Minibinder mutants against a Knr4/Smi1-like domain-containing protein

Target sequence: MWVNLLEEIRKTEAKYGDELNSPVTDQEIRNFEEAVLGKFPVNEIPSGYKKFLQTVNGLDFNGLVIYGLDQELLREENDEEVYGFIETNEQWHENDEQKKYLFFGDSDTAWYCLDVIKNEYLELDKPSGTPMNKFDDFNVMLADALKVSLDN

Starting binder: MTPEEFAERIRIYLEKFPRFRETGEGVSREDVADAPFMDEEDYARLEKARELRAKAERYKEEGDLYRAYKYLYRALRQVFIAFLRR

Predicted structure:
Amino acid sequence: MWVNLLEEIRKTEAKYGDELNSPVTDQEIRNFEEAVLGKFPVNEIPSGYKKFLQTVNGLDFNGLVIYGLDQELLREENDEEVYGFIETNEQWHENDEQKKYLFFGDSDTAWYCLDVIKNEYLELDKPSGTPMNKFDDFNVMLADALKVSLDN
Amino acid sequence: MTPEEFAERIRIYLEKFPRFRETGEGVSREDVADAPFMDEEDYARLEKARELRAKAERYKEEGDLYRAYKYLYRALRQVFIAFLRR
């Protein structure tokens, strides 16, 4: 699954003297989910995304960004670079046509999201918004995104 | 990353965003002054992109191409947000 792909990324970053972000705590996850459910029309955060956050708080690797907890939701301040999940979705949602999506990450060529109306995980082409791929669940989508970033 | 691989990735980005390809690595407020949808947040992002591009150039001069490309991607991302959030 995507855990092995993330460990390949960790090894690549370490080769160049970089570390992946720190994991999010259980309490931070609970606070984050409460905030997301209060702002976006979803019933839950995917368990795969929570597991990802409990492994690393967001990713910025080789053009791929996977969002993490917004800085104000972290119990301790740190200087790790994180594109905040809530802030980034609010940015994309300035385009009303995109409010039907909950975005988990993006690259130079793609958005990775959940269509909250159809309950479908999608890769959308940037900038057209055309669905290019559909995934069975969050874990499959994340694995595909990480694999593409490693092949870049 | 080799310079040839870097150039190819930039070419791919510019093909995806043809209206911005003339601005290449840097986009200034003057480059987009005729875009009626730009607000102060967009201009701030373009300034941030310029800062990130400068950081990428400094890493390139030091021979650290891994970080140079990382910061160039970050610079391009600010440009993409400024134009694609609409």

All structures and binding effects described here were predicted by computation, and none is an experimental finding.

1. R67V replaced an arginine in binder helix 3 that formed a salt bridge with target Asp18 and a hydrogen bond to the Tyr16 backbone. Versus the starting design, which served as the template, the R67V mutant was probably the weaker binder. It could not be placed reliably on the target, but a short, neutral valine would be unable to make either bond.

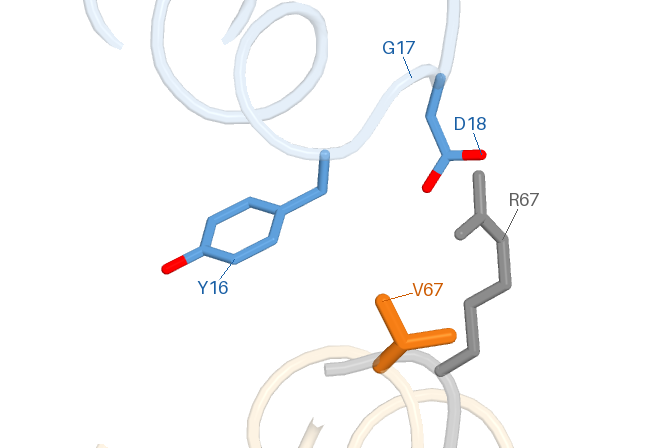
R67V, with the old side chain in gray, the new one in orange and target Tyr16, Gly17 and Asp18 in blue. Dashes in these pictures mark polar contacts in a single prediction; the text counts only contacts that most of the models share.

2. F17W+R77I changed binder Phe17 (helix 1), which rested on target Pro127, and binder Arg77 (helix 3), which lay against target Val65 and Tyr83 and paired with Asp106, close to the like-charged Lys126. The resulting complex was likely far looser than with the template. Its geometry was uncertain; loss of the Asp106 salt bridge was a plausible cause, although the two mutations were not separated.

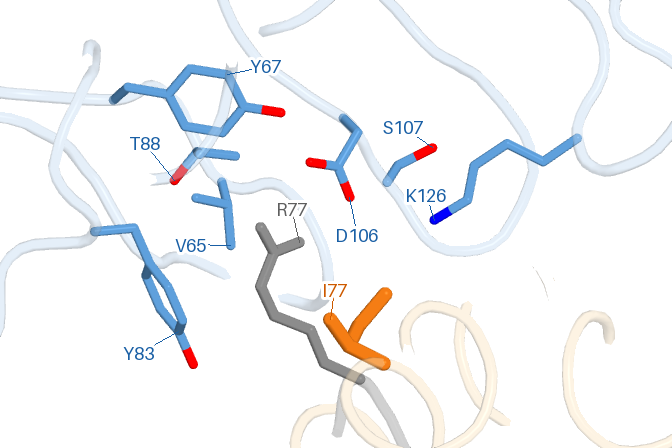
R77I laid onto the earlier design's pose, near target Val65, Tyr83, Asp106 and Lys126.

3. R67K+R86K exchanged two binder arginines: Arg67, bonded to target Tyr16 and Asp18, and the terminal Arg86, which grazed target Asn95. Predicted binding held steady, and the template was retained. Lys67 kept the salt bridge without the backbone hydrogen bond, while Lys86 brushed target Glu94 and Asn95. Set beside R67V, this suggested that positive charge was the more important feature of position 67.

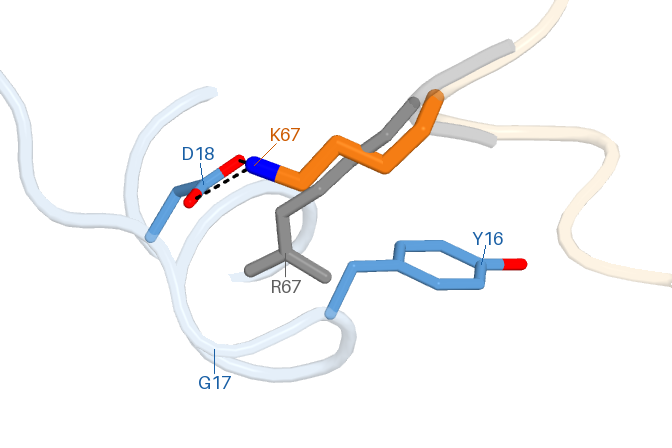
R67K beside target Tyr16, Gly17 and Asp18.

4. Y66M removed a helix 3 tyrosine that hydrogen-bonded to target Glu13 and leaned on Tyr16. This mutant was predicted to bind less tightly than the template. No dependable binding geometry emerged. Methionine has neither the hydroxyl nor the flat ring, so it probably served both target residues less well.

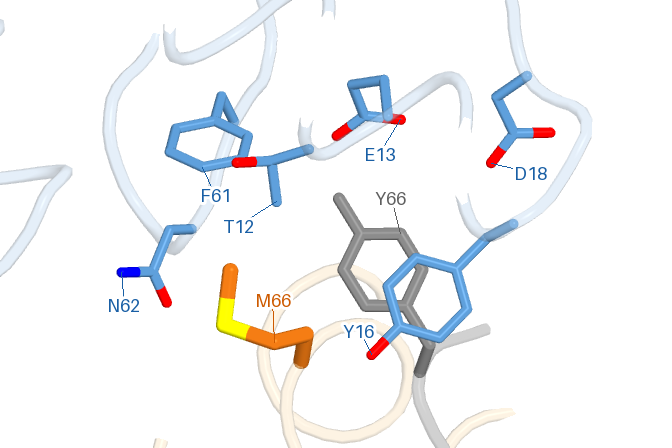
Y66M among target Thr12, Glu13, Tyr16 and Phe61.

5. Y13N+R77W altered binder Tyr13 (helix 1), which sat against target Asp108, and binder Arg77, the partner of target Asp106. Predicted association was strongly disfavored relative to the template. The binder's placement was unresolved. A bulky, uncharged tryptophan may have suited the acidic partner poorly, but losing the Tyr13 ring could also have contributed.

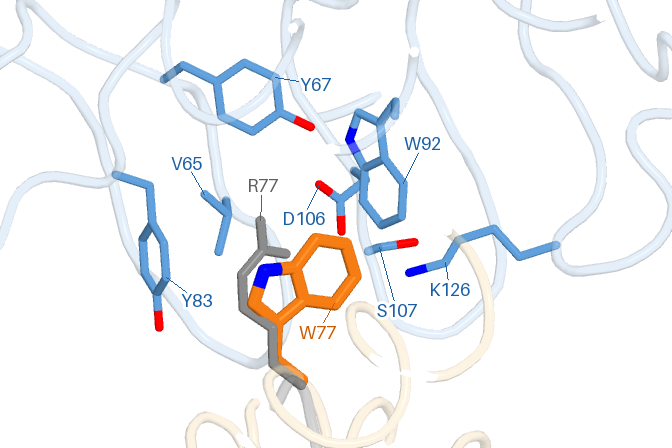
R77W laid onto the earlier design's pose, near target Tyr83, Trp92 and Asp106.

6. Y13H+R77M changed the same binder residues, which contacted target Asp108 and the Val65, Tyr83 and Asp106 patch, respectively. With these mutations, affinity probably decreased. New contacts could not be assigned with confidence. Methionine can mimic the greasy stem of arginine but not its charged tip, a possible cost that could not be separated from that of His13.

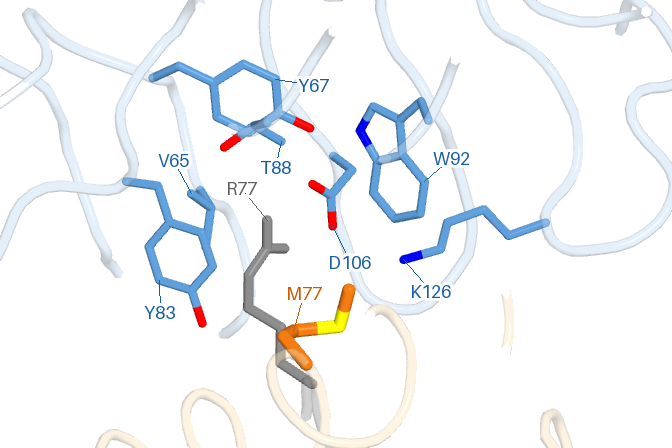
R77M among target Val65, Tyr83, Asp106 and Lys126.

7. R77K changed only the binder arginine that met target Val65, Tyr83 and Asp106. Versus the template, this mutant was probably the weaker binder. Its position on the target was uncertain, yet the result implied that charge alone was insufficient here. Arginine's longer reach and flat guanidinium group may have allowed it to pack and form a salt bridge at once.

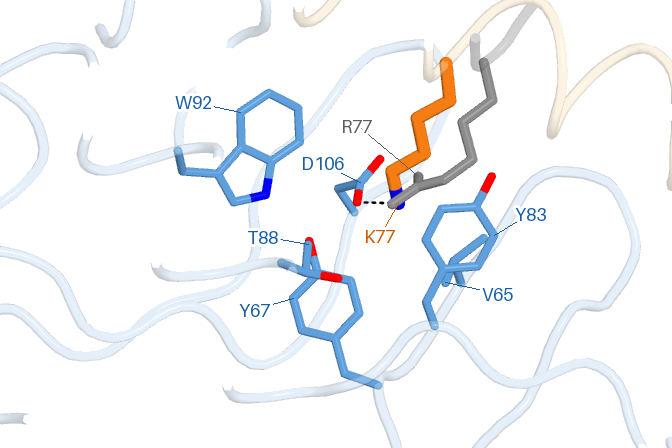
R77K among target Val65, Tyr67, Tyr83 and Asp106.

8. F6R replaced a helix 1 phenylalanine that had no consistent contact with the target. The complex was likely far tighter than with the template, and this mutant became the new template. Arg6 itself only skimmed target Asn95, too little to explain the gain. However, binder Ile10, Tyr13 and Leu14 now settled against target Pro127, so the benefit may have come indirectly, from a better seating of helix 1.

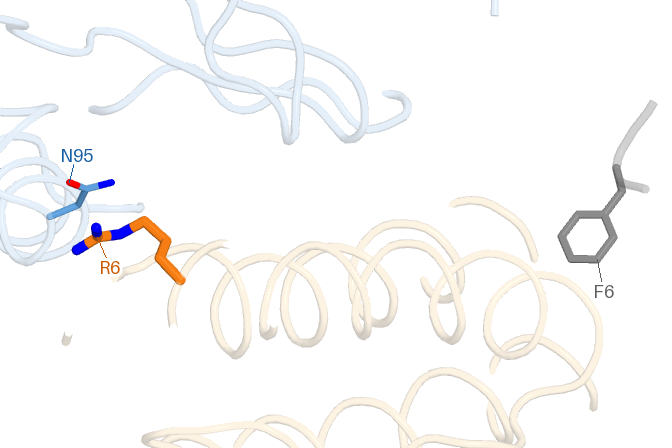
F6R near target Asn95, with the old binder laid onto the new pose.

9. R21G+R85H replaced binder Arg21 (helix 1) and Arg85 (terminal loop), which formed salt bridges with target Asp108 and Glu94, respectively. Predicted binding deteriorated sharply versus the template. Gly21 made no lasting contact, while His85 lay against target Gln91, Trp92 and Glu94 and hydrogen-bonded to the last. Binder Tyr13 and Leu14 also left target Pro127. The new contacts apparently did not make up for the lost charge pairs and helix 1 packing.

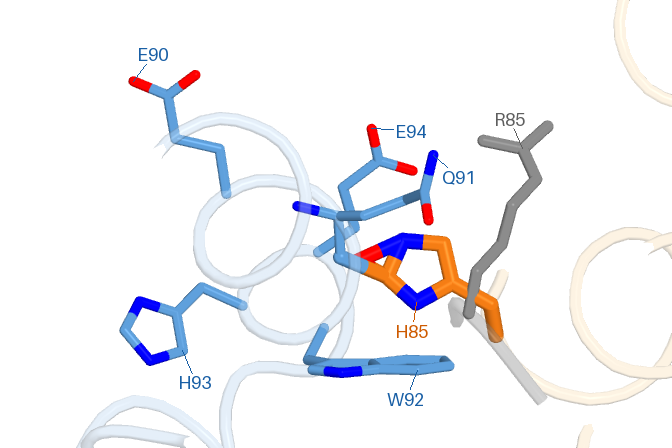
R85H beside target Gln91, Trp92 and Glu94.

10. R6S+R67I changed binder Arg6, lightly touching target Asn95, and binder Arg67, which in this template hydrogen-bonded to the backbone of target Tyr16. The mutant was predicted to bind much less tightly than the template. Ser6 had no stable contact, and Ile67 only grazed target Asp18. Removing two positive charges facing an acidic target may have been costly, though neither mutation's share was known.

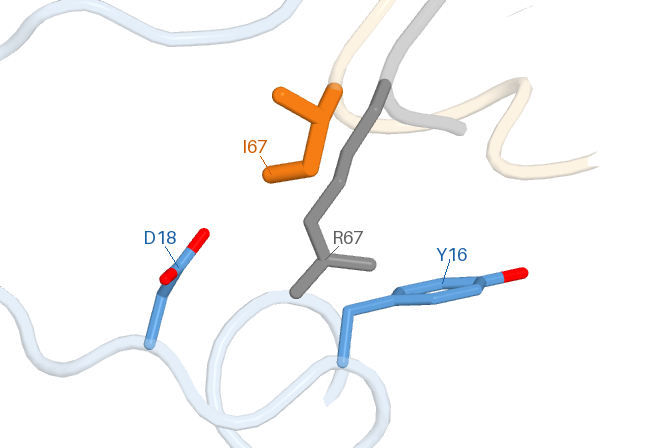
R67I beside target Tyr16 and Asp18.

11. L14Y+Y69R changed binder Leu14 (helix 1), which rested on target Pro127, and binder Tyr69 (helix 3), which had no regular partner. Predicted association was favored over the template, and both mutations were carried forward. Tyr14 only brushed Pro127, whereas Arg69 hydrogen-bonded to the backbone and side chain of target Asn152. Binder Tyr73 also bonded to Asn152, and binder Phe80 reached Pro127. The new polar network seemed the likelier source of the gain, but neither mutation was tested alone.

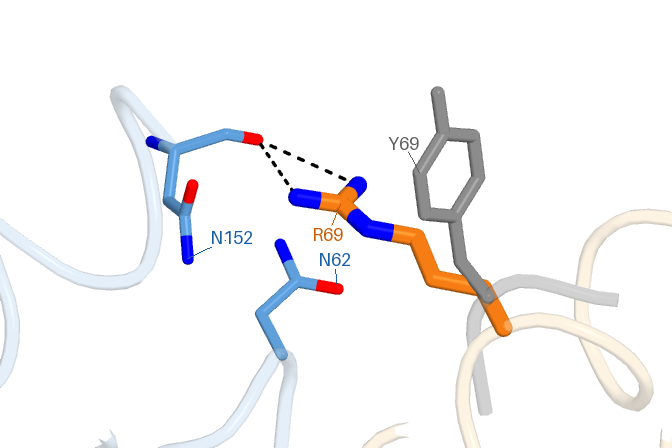
Y69R with target Asn62 and Asn152.

12. F80D put an acid in place of a helix 3 ring that nestled against target Trp92, Trp111, Lys126 and Pro127. The complex was likely about as tight as with the template, which was kept. Asp80 formed a salt bridge with Lys126, and binder Tyr13 and Arg21 regained contacts with target Pro127 and Asp108 that the template lacked. These gains may have offset the lost aromatic packing.

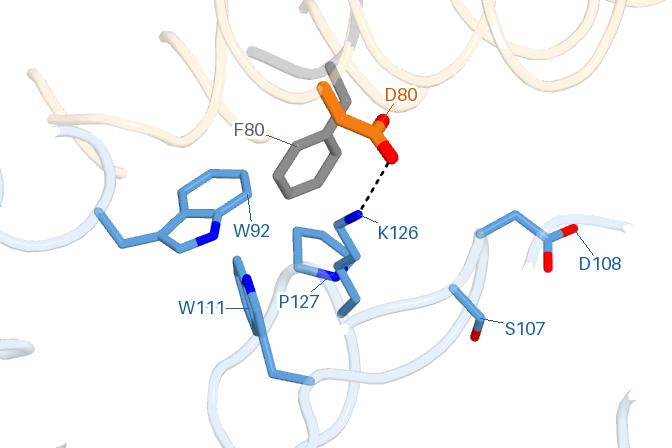
F80D among target Trp92, Trp111, Lys126 and Pro127.

13. Y71R+R85N changed binder Tyr71 (helix 3), in marginal contact with target Glu81, and binder Arg85, which lay along target Gln91 and Trp92 and paired with Glu94. With these mutations, affinity probably fell steeply. Arg71 found no steady partner, while Asn85 touched Trp92 and bonded to the Gln91 backbone. As in mutant 9, the Glu94 salt bridge was gone, making it a likely but unisolated cause.

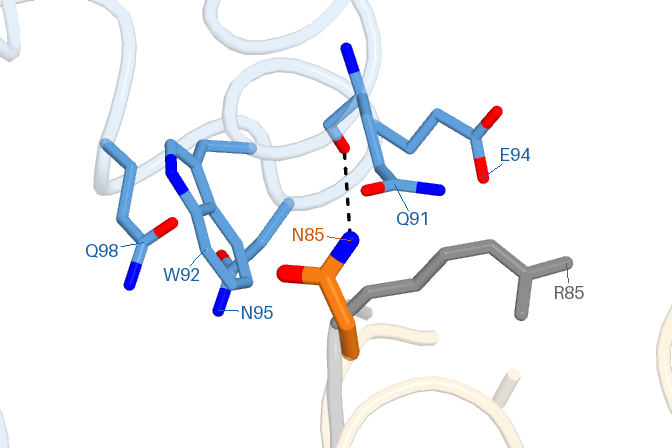
R85N beside target Gln91, Trp92, Glu94 and Asn95.

14. K16I+F80D changed binder Lys16 (helix 1), which had no persistent contact in this template, and binder Phe80, set against target Trp92, Trp111, Lys126 and Pro127. Versus the template, the mutant was probably an equally good binder, and it was not adopted. Asp80 again paired with Lys126, and Ile16 stayed unengaged. The resemblance to F80D alone suggested that position 16 mattered little here.

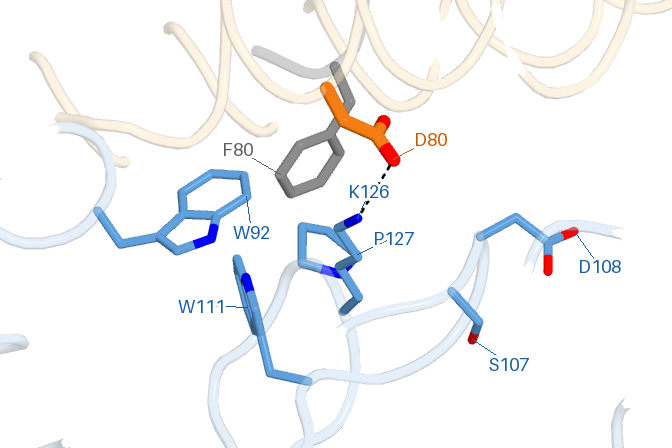
F80D with target Trp92, Asp108, Trp111 and Lys126.

15. R74Y+R77V replaced two helix 3 arginines: Arg74, bridged to target Asp60 and Glu81, and Arg77, bridged to target Asp106. The complex was likely far looser than with the template. The binder adopted a different pose, with Tyr74 against target Glu87 and Gln91 and Val77 against target Gln91 and Trp92. The shift suggested that the arginines together had held the helix in register.

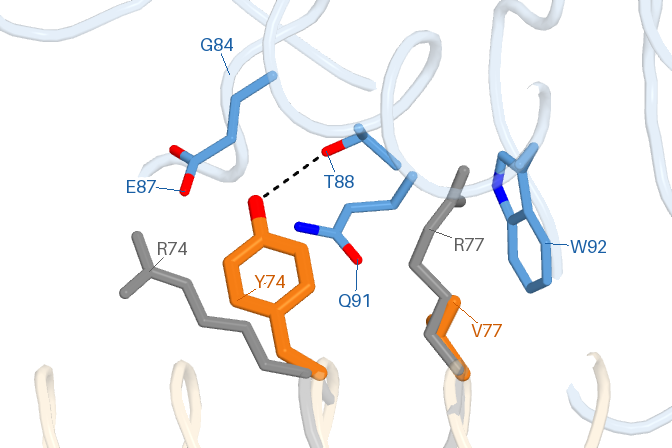
R74Y+R77V near target Glu87, Gln91 and Trp92, with the old binder laid onto the new pose.

16. Y71E+R77F changed binder Tyr71, at the fringe of target Glu81, and binder Arg77, in the target's Val65, Tyr83 and Asp106 patch. Predicted binding deteriorated versus the template. Glu71 made no firm contact, and Phe77 lay against Tyr83 and Asp106 without a salt bridge. Binder Phe80 also lost its hold on target Trp92, Trp111 and Pro127. A ring probably could not replace the charge pair, and an extra acid may have been unwelcome near this surface.

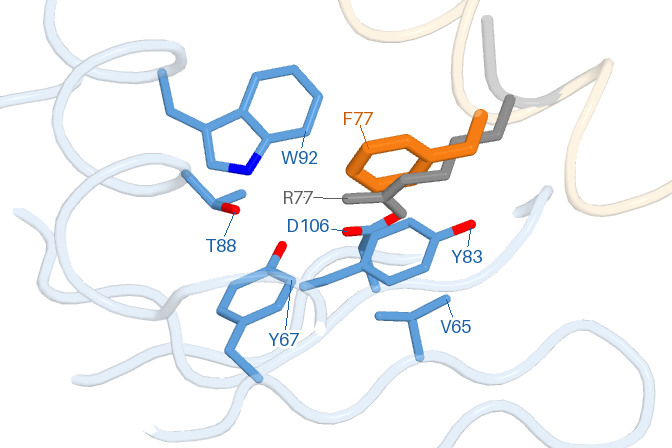
R77F among target Val65, Tyr83, Trp92 and Asp106.

17. F17K+F80D changed binder Phe17, which by now had no stable target contact, and binder Phe80, which touched target Trp92, Trp111, Lys126 and Pro127. With this pair, affinity probably increased, and the mutant became the template. Lys17 formed a salt bridge with target Asp108 and hydrogen-bonded to its backbone. Asp80 paired with Lys126 but also sat near Asp108. Since F80D alone had been neutral, Lys17 likely supplied the gain, perhaps partly by easing repulsion between the two acids.

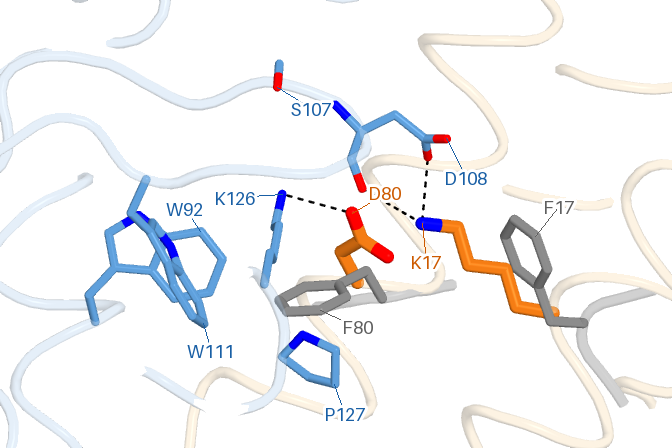
F17K+F80D with target Asp108, Trp111, Lys126 and Pro127.

18. R74N+R77N shortened the binder arginines that paired with target Asp60 and Glu81 (position 74) and Asp106 (position 77). The mutant was predicted to bind less tightly than the template. Asn74 scarcely reached target Asp60 and Tyr83, while Asn77 hydrogen-bonded to Tyr83 and Asp106. Neutral hydrogen bonds appeared to be an incomplete substitute for the salt bridges.

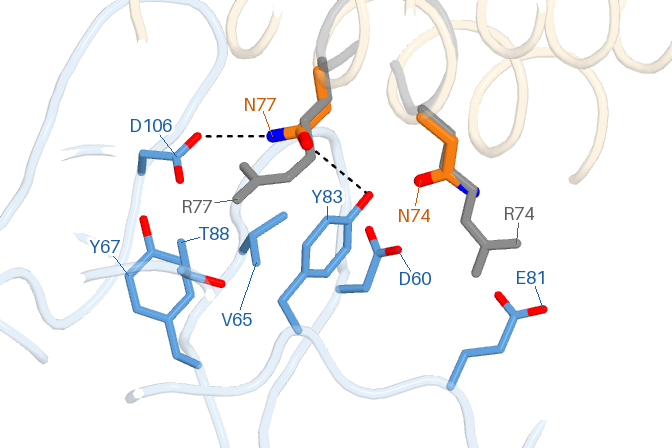
R74N+R77N among target Asp60, Glu81, Tyr83 and Asp106.

The best design overall was mutant 17, which carried F6R+L14Y+F17K+Y69R+F80D and was predicted to bind far more tightly than the starting binder.

Final binder: MTPEERAERIRIYYEKKPRFRETGEGVSREDVADAPFMDEEDYARLEKARELRAKAERYKEEGDLYRARKYLYRALRQVDIAFLRR

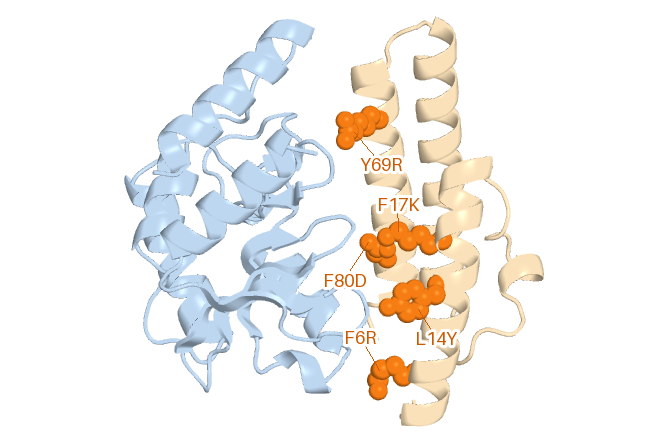
The final complex, with the target in pale blue, the binder in pale orange and the side chains that differ from the start as orange spheres.

The predictions favored a binder that met the target's acidic residues with long, positive side chains, mainly from helix 3. Binder position 77 called for arginine, against target Val65, Tyr83 and Asp106: every mutant that replaced it fared worse, even with lysine as the sole change. Position 67 accepted arginine or lysine beside target Asp18, and position 66 preferred tyrosine to methionine at target Glu13 and Tyr16. Paired mutations also supported binder Arg74 at target Asp60 and Glu81, Arg85 at target Glu94, and Arg69 at target Asn152. Binder Lys70 and Tyr73 contacted the target too, but were never varied.

On helix 1, the predictions favored Arg6, whose large benefit seemed indirect, and Lys17 facing target Asp108, tested only alongside Asp80. In the final model, binder Arg21 shared that acid, while Ile10, Tyr13 and Tyr14 covered target Pro127. Binder position 80 could either pack with a ring or pair with target Lys126 through an acid. The changes to avoid were those that traded the salt-bridging arginines for neutral side chains, whether small, greasy or aromatic, even when the replacements made contacts of their own.